# A nanobody against tail protein X, one side chain at a time

How does a binder grip a small surface where oily and charged groups sit side by side? Our target, tail protein X from Gammaproteobacteria, offers methionine, leucine and valine among acidic and basic side chains. Covering the first kind sheds water favorably, but burying the second without a partner is costly.

The target sequence is: MRCNVRYRTKTGDMLDAICHVYYKGRPNATEAVLEANPFLAKVGPLLPEGTLIELPDLPSLEDKSTVVLWS

Our starting nanobody is: QVQLVESGGGLVQAGGSLRLSCAASGRTSSIVTMGWFRQAPGKERDIVAAIAVSSGRTYYADSVKGRFTISRDNAKNTVYLQMNSLKPEDTAVYYCNAKVYREYEFDLENSWGQGTQVTVSS

Backbone model:
Amino acid sequence: MRCNVRYRTKTGDMLDAICHVYYKGRPNATEAVLEANPFLAKVGPLLPEGTLIELPDLPSLEDKSTVVLWS
Amino acid sequence: QVQLVESGGGLVQAGGSLRLSCAASGRTSSIVTMGWFRQAPGKERDIVAAIAVSSGRTYYADSVKGRFTISRDNAKNTVYLQMNSLKPEDTAVYYCNAKVYREYEFDLENSWGQGTQVTVSS
């Protein structure tokens, strides 16, 4: 298992925005990051400055192309 | 490289309403979050409301939930704060904020407007 990238938040960082940028718009990235950072669920959508977030590697969607994407 | 211009502040009596506007220009495609902060005299600048551009997800400070509404006009890169049922404790300088992504390093940077004064009299 690879070490996760860690990101320290700045004032005004929203988790959805961090995940969108880091994972290049991958669906369900926010949920995966919450699983890797369980305390974040209690904080809400806007993160306090200086919060350390683990940003895990996520499996490729192309490995699951027929099962993953319907919309 | 993002410029933010606020408008809509002023003096209003308690119970009244104001609508703040913030127009973004420059590298607006790099904006990932827009929002409003406020700072009362002698206090730190505090978050009021924010909206994530990609998801439309919103955040409100507990003190303003149910009274304030943030919205965004994507075509004009403009964010609004509709402030209803205003109280004297809402008196502050209100700052527009944009969180901007810098492409060649993973980093999210704040850009700030000049501030607009909101004063709520009793």

Numbering runs sequentially along each chain, not by an antibody scheme. Every structure and binding outcome here is computed, and none is measured. We compare each mutant with the working design, the best one so far.

## 1. Arg57 to Tyr

We begin in the binder's CDR2, where Arg57 forms a salt bridge with target Asp16 and rests on Pro45. The predicted consequence of tyrosine is weakened binding. No reliable pose emerges, but losing the charge that pairs with Asp16 is a plausible cause.

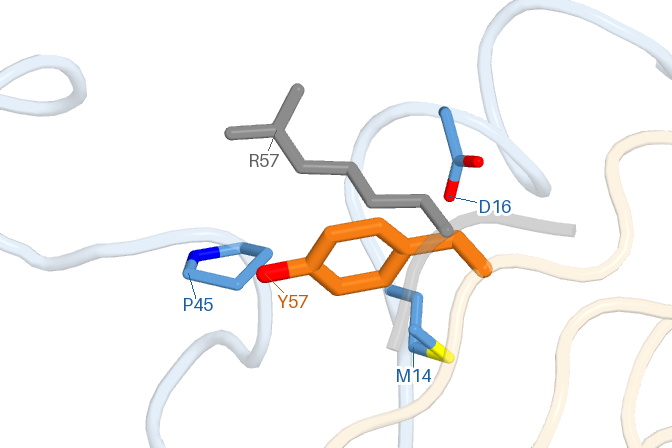
Arg57 to Tyr near target Met14, Asp16 and Pro45, with the old side chain gray, the new one orange and target residues blue. Throughout, dashed lines are the polar contacts of just the one model drawn; the text goes by what most predictions agree on, which may be fewer bonds.

## 2. Tyr59 to Lys

Nearby, Tyr59 lies against the target's Pro45 and Leu46. With lysine there, modelled binding is reduced, and the pose is uncertain. A flexible, charged chain probably covers this nonpolar loop less well than a ring.

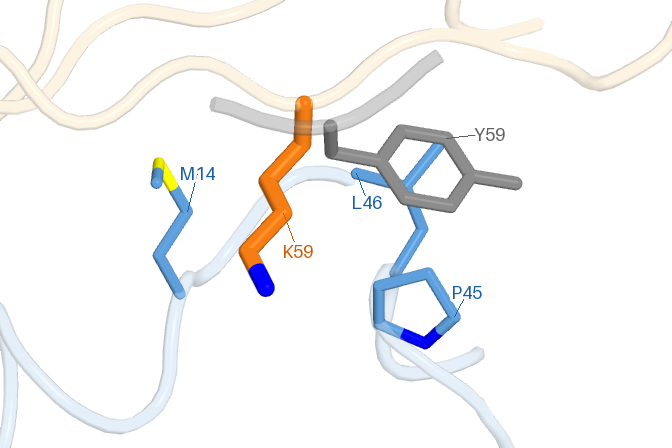
Tyr59 to Lys beside target Met14, Pro45 and Leu46.

## 3. Tyr101 to Glu

In CDR3, Tyr101 touches Val21 on a target helix. The glutamate mutant is predicted to bind more tightly, and it becomes the working design. Glu101 still touches Val21, so the contacts leave the gain unexplained.

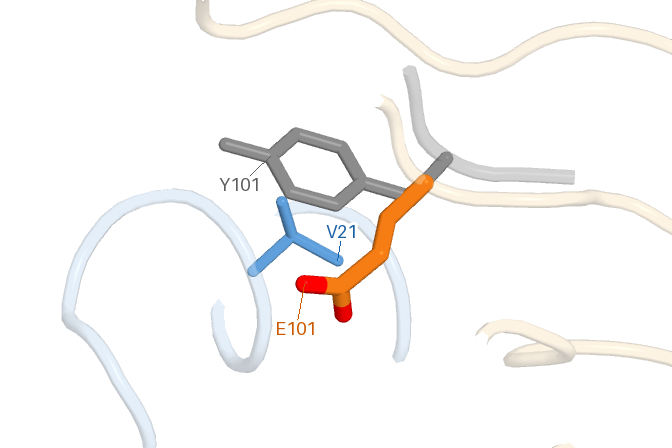
Tyr101 to Glu beside target Val21.

## 4. Lys99 to Trp

Lys99 of CDR3 hydrogen-bonds to the target's Thr11 backbone, lies along Gly12 and Asp13, and pairs with the Asp13 charge. Tryptophan greatly weakens predicted binding and leaves no trustworthy pose. A bulky, neutral ring presumably cannot replace a slender cation in this polar loop.

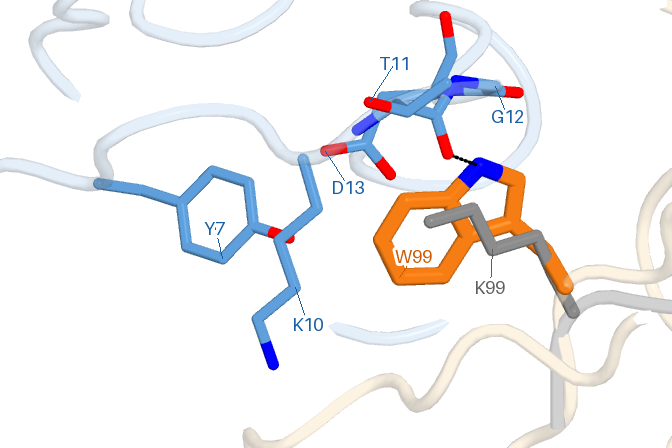
Lys99 to Trp among target Tyr7, Lys10, Thr11, Gly12 and Asp13.

## 5. Ser55 to Thr

Ser55 of CDR2 sits against target Asp16 and hydrogen-bonds to it. After this substitution, binding is expected to fall. Threonine keeps the same contacts, though its extra methyl may be awkward beside the carboxylate.

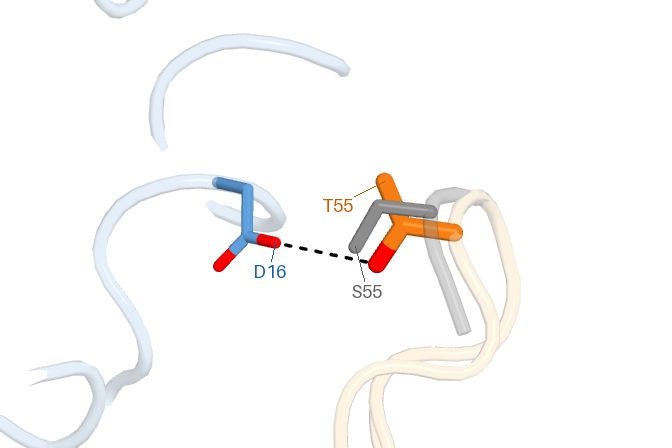
Ser55 to Thr beside target Asp16.

## 6. Leu108 to Ile

Leu108 of CDR3 meets the target's Ile18 and Val21, while its backbone hydrogen-bonds to Lys10. The isoleucine mutant is likely looser, according to the prediction. Those contacts survive, but binder Ser55 packs less closely with Asp16. Branching nearer the backbone may shift the fit.

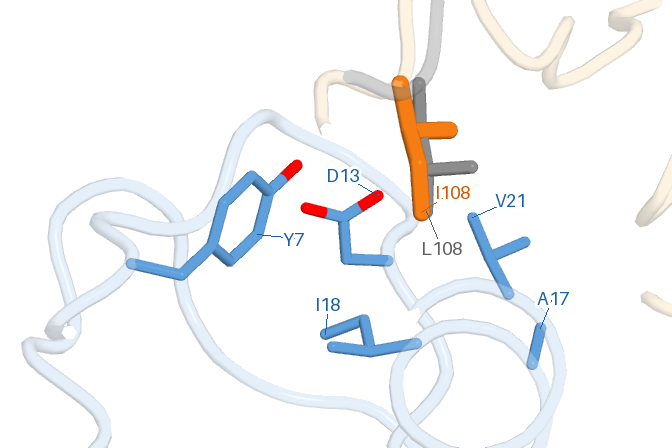
Leu108 to Ile among target Tyr7, Asp13, Ala17, Ile18 and Val21.

## 7. Ser54 to Pro and Ser55 to Arg

In CDR2, Ser54 touches target His20, and Ser55 hydrogen-bonds to Asp16. Together, the substitutions strengthen predicted binding, and we carry both forward.

Pro54 stays against His20, while Arg55 forms salt bridges with target Asp16 and Glu31. Binder Arg57 gives up its Asp16 bridge, and Leu108 reaches target Ala17. Charge pairing and a stiffer loop could both help, but this mutant cannot separate them.

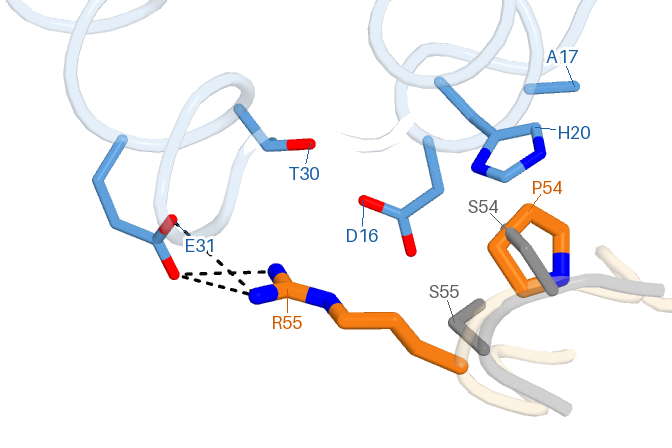
Ser54 to Pro and Ser55 to Arg near target Asp16, Ala17, His20, Thr30 and Glu31.

## 8. Arg55 to Ser and Tyr104 to Glu

Arg55 bridges target Asp16 and Glu31, whereas Tyr104 in CDR3 has no lasting contact. Computed binding drops after this pair of changes.

Ser55 hydrogen-bonds to Asp16, binder Arg57 resumes its bridge there, and Leu108 leaves target Ala17. Glu104 also makes no stable contact. Losing the Glu31 pairing is the natural suspect, though neither substitution is isolated.

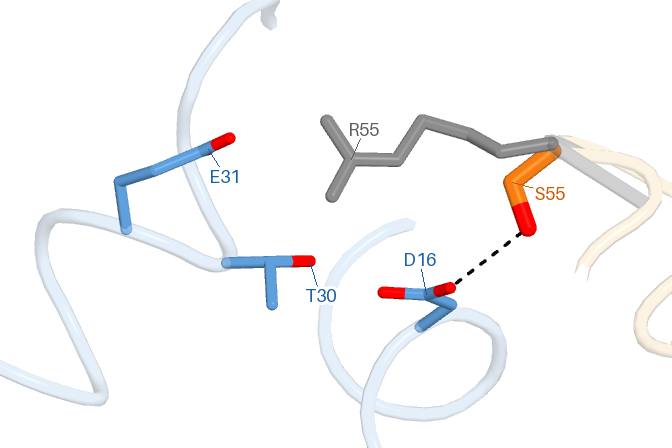
Arg55 to Ser near target Asp16, Thr30 and Glu31.

## 9. Arg57 to Tyr, alongside Arg55

In the working design, Arg57 now simply rests on target Pro45. The tyrosine mutant is predicted to be about on par, so we keep arginine.

Tyr57 and Arg55 both lean on target Asp16. Binder Tyr59 loses Pro45, and Leu108 loses Ala17 and its hydrogen bond to Lys10. With Arg55 serving Asp16, a charge at 57 apparently matters less than at the start.

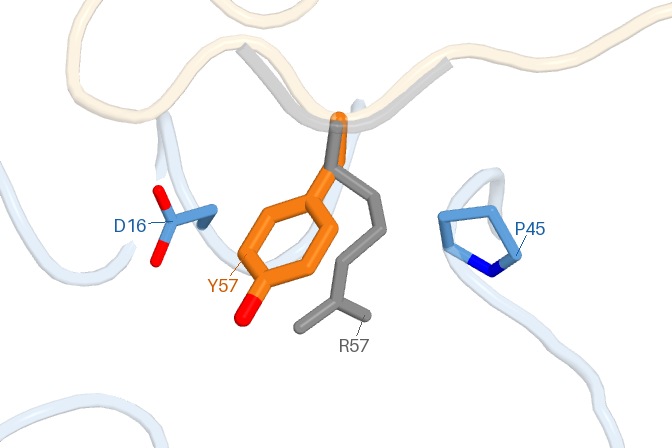
Arg57 to Tyr beside target Asp16 and Pro45.

## 10. Thr33 to Val

Thr33 of CDR1 sits against the target's Met14. Valine strengthens modelled binding and joins the working design. The contact stays, but a methyl replaces the hydroxyl at nearly the same size, which probably suits methionine's oily side chain.

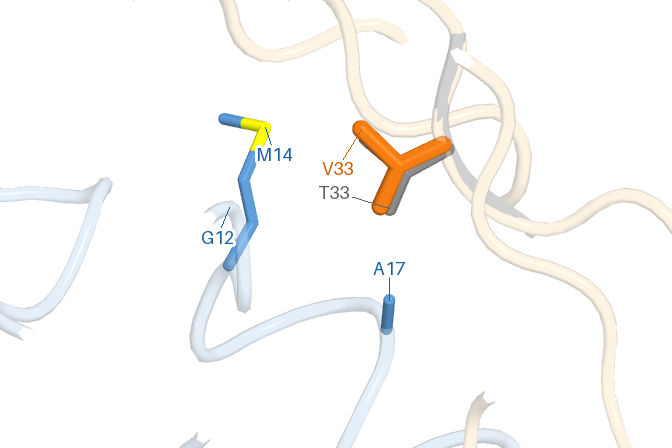
Thr33 to Val among target Gly12, Met14 and Ala17.

## 11. Val33 to Met

Now we lengthen the side chain touching target Met14. Predicted binding falls sharply, with no dependable pose. Since valine beats both threonine and methionine, this spot seems to require compactness as well as nonpolar character.

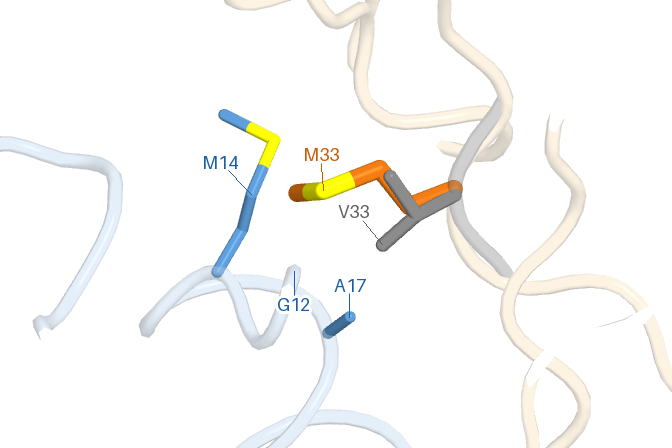
Val33 to Met, laid onto the earlier design's pose, near target Gly12, Met14 and Ala17.

## 12. Tyr59 to Leu

We return to Tyr59, which covers target Pro45 and Leu46. The leucine mutant is expected to be far looser, and its placement is unresolved. Taken with lysine, this suggests that the broad aromatic side chain matters, beyond mere hydrophobicity.

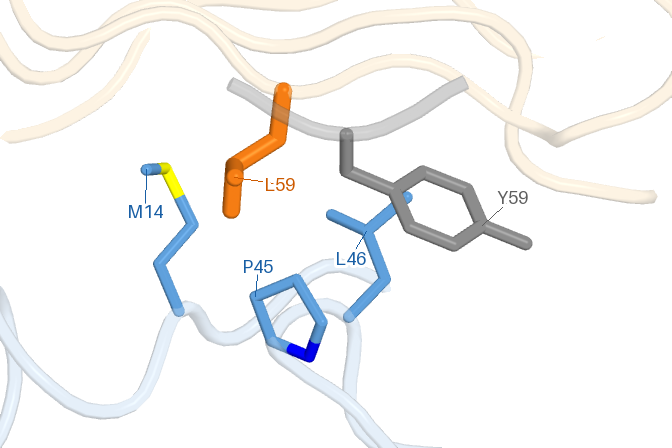
Tyr59 to Leu beside target Met14, Pro45 and Leu46.

## 13. Arg57 to Tyr, with Val33 in place

Here Arg57 again bridges target Asp16 and touches Pro45. Tyrosine roughly preserves predicted binding, and we retain arginine. Tyr57 lies against Asp16, while binder Leu108 shifts from target Ala17 to Ile18. Arg55 probably makes the lost bridge dispensable.

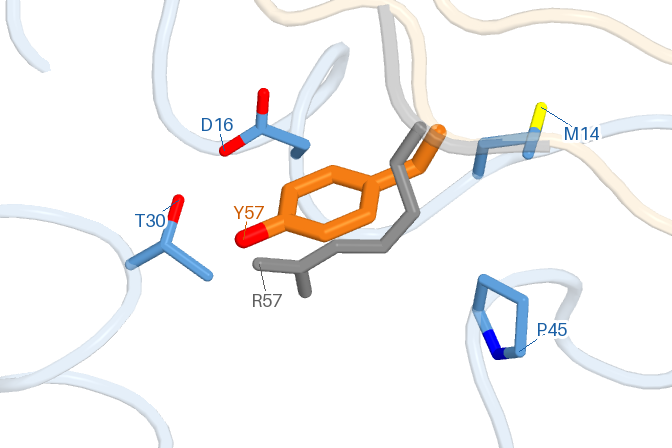
Arg57 to Tyr near target Met14, Asp16, Thr30 and Pro45.

## 14. Arg55 to Ile

Arg55 pairs with the target's Asp16 and Glu31. With isoleucine, computed binding is reduced. Ile55 and binder Arg57 press against Asp16, but the salt bridges from position 55 are gone. This supports a real contribution from arginine's charge and reach.

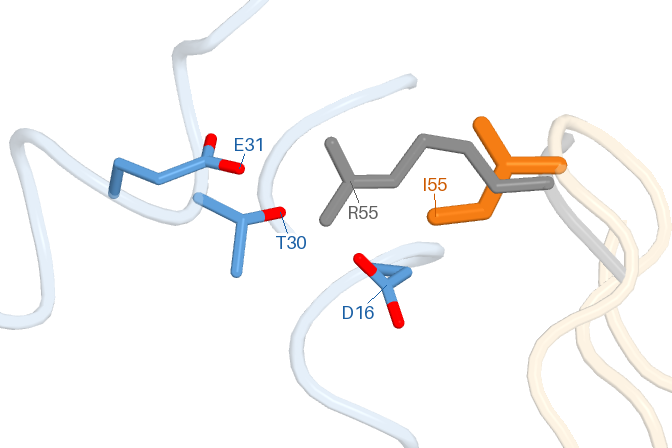
Arg55 to Ile near target Asp16, Thr30 and Glu31.

## 15. Val32 to Ile

Val32 of CDR1 nestles against target Ala17 and Val21. The isoleucine mutant is predicted to hold less tightly. It keeps both partners, but binder Leu108 moves from Ala17 to Ile18, hinting that the extra carbon crowds the helix face.

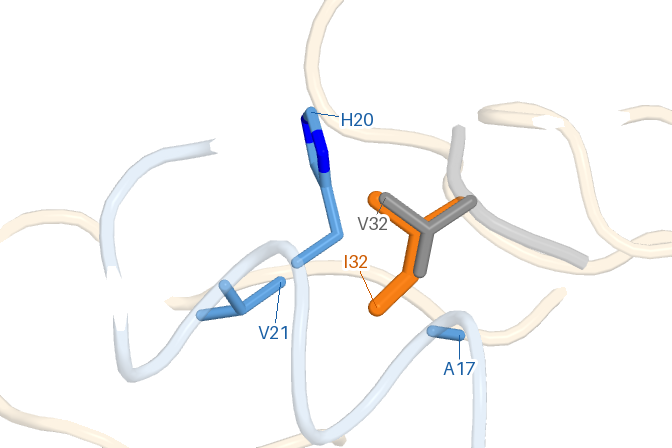
Val32 to Ile beside target Ala17, His20 and Val21.

## 16. Pro54 to Ser

Pro54 rests on target His20. Restoring serine weakens modelled binding, although that contact remains. So proline appears to contribute in its own right, perhaps by holding CDR2 in shape.

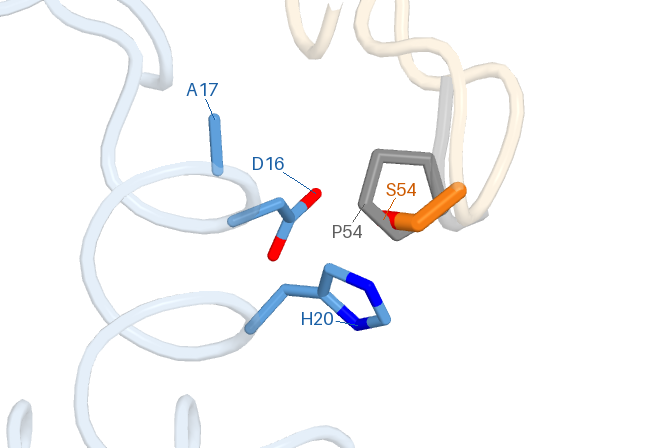
Pro54 to Ser near target Asp16, Ala17 and His20.

## 17. Asn110 to Asp

Asn110 of CDR3 hydrogen-bonds to the target's Thr11 backbone. After the change to aspartate, predicted binding improves, and we adopt it. Yet Asp110 only grazes Thr11, so the contacts do not explain the gain. Longer-range attraction to target Lys10 is one possibility.

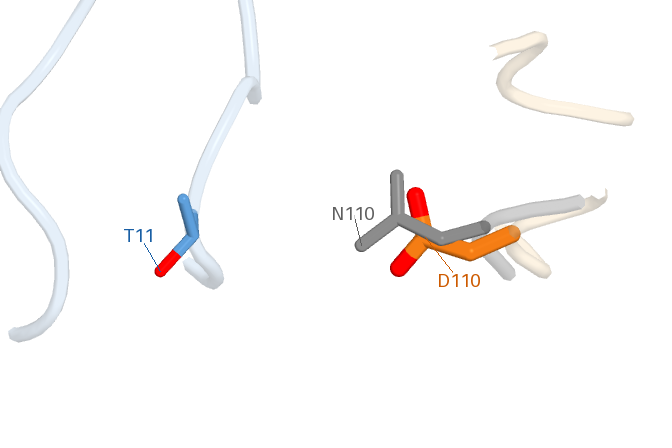
Asn110 to Asp beside target Thr11.

## 18. Arg57 to Tyr and Tyr104 to Glu

Arg57 touches target Pro45, and Tyr104 has no persistent partner. The double mutant is expected to bind about as well as the working design, which we keep. Tyr57 and Arg55 lie against target Asp16, and Glu104 stays unengaged. Position 104 looks tolerant, which points further toward Arg55 as the loss in mutant 8.

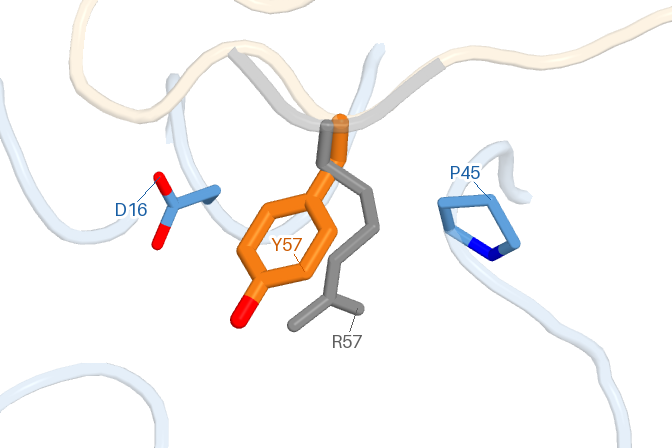
Arg57 to Tyr beside target Asp16 and Pro45.

## 19. Ala50 to Gln

Ala50 of CDR2 just brushes target Met14 and Leu46. The predicted consequence of glutamine is much weaker binding. Gln50 contacts target Gly12 and Met14 and hydrogen-bonds to the Gly12 backbone, while binder Leu108 gains Ile18. Fitting a larger, polar group into a tight, oily space probably costs more than those contacts repay.

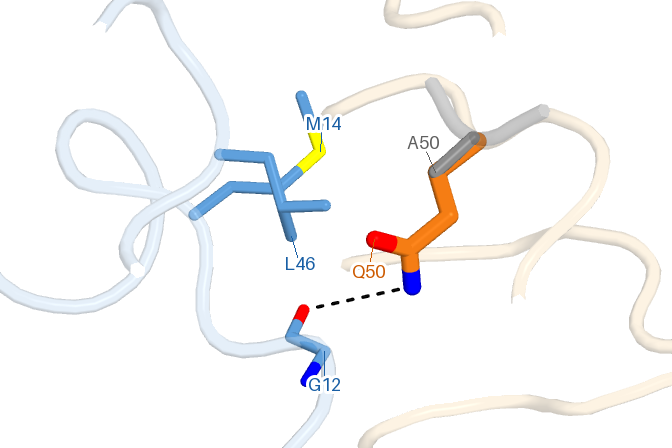
Ala50 to Gln among target Gly12, Met14 and Leu46.

## What this target wants

The best design is mutant 17, carrying Thr33 to Val, Ser54 to Pro, Ser55 to Arg, Tyr101 to Glu and Asn110 to Asp. Its predicted binding is far better than the start's, with moderate confidence in the interface.

Its sequence is: QVQLVESGGGLVQAGGSLRLSCAASGRTSSIVVMGWFRQAPGKERDIVAAIAVPRGRTYYADSVKGRFTISRDNAKNTVYLQMNSLKPEDTAVYYCNAKVEREYEFDLEDSWGQGTQVTVSS

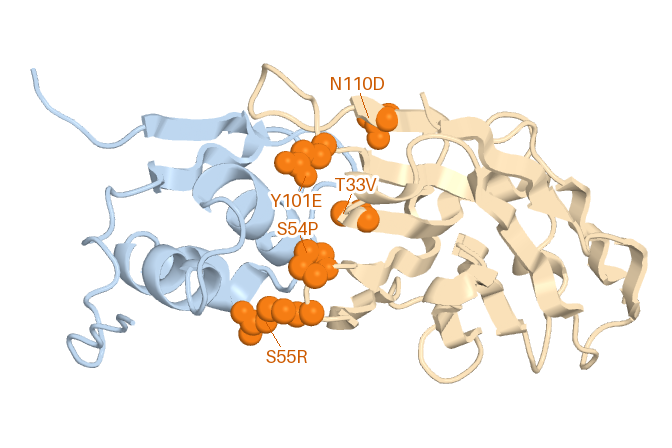
The final complex, with the target pale blue, the binder pale orange and side chains that differ from the start as orange spheres.

The predictions favor snug nonpolar side chains: binder Val33 and a small Ala50 by target Met14, Val32 and Leu108 by Val21, and Pro54 against His20. They favor aromatic Tyr59 over the target's Pro45 and Leu46. Binder Phe106, never varied, covers a hydrophobic patch including target Tyr7, Ile18 and Tyr22.

Around these, they favor matched charges: binder Lys99 at target Asp13, and Arg55 spanning Asp16 and Glu31, after which position 57 accepts arginine or tyrosine. Binder Asp107, also unvaried, pairs with target Lys10. Acidic residues at binder positions 101 and 110 are preferred, for reasons the contacts leave open.

What the predictions disfavor is extra bulk at binder positions 32, 33 and 50, isoleucine at 108, losing the ring at 59, or giving up the positive charge at 55 or 99.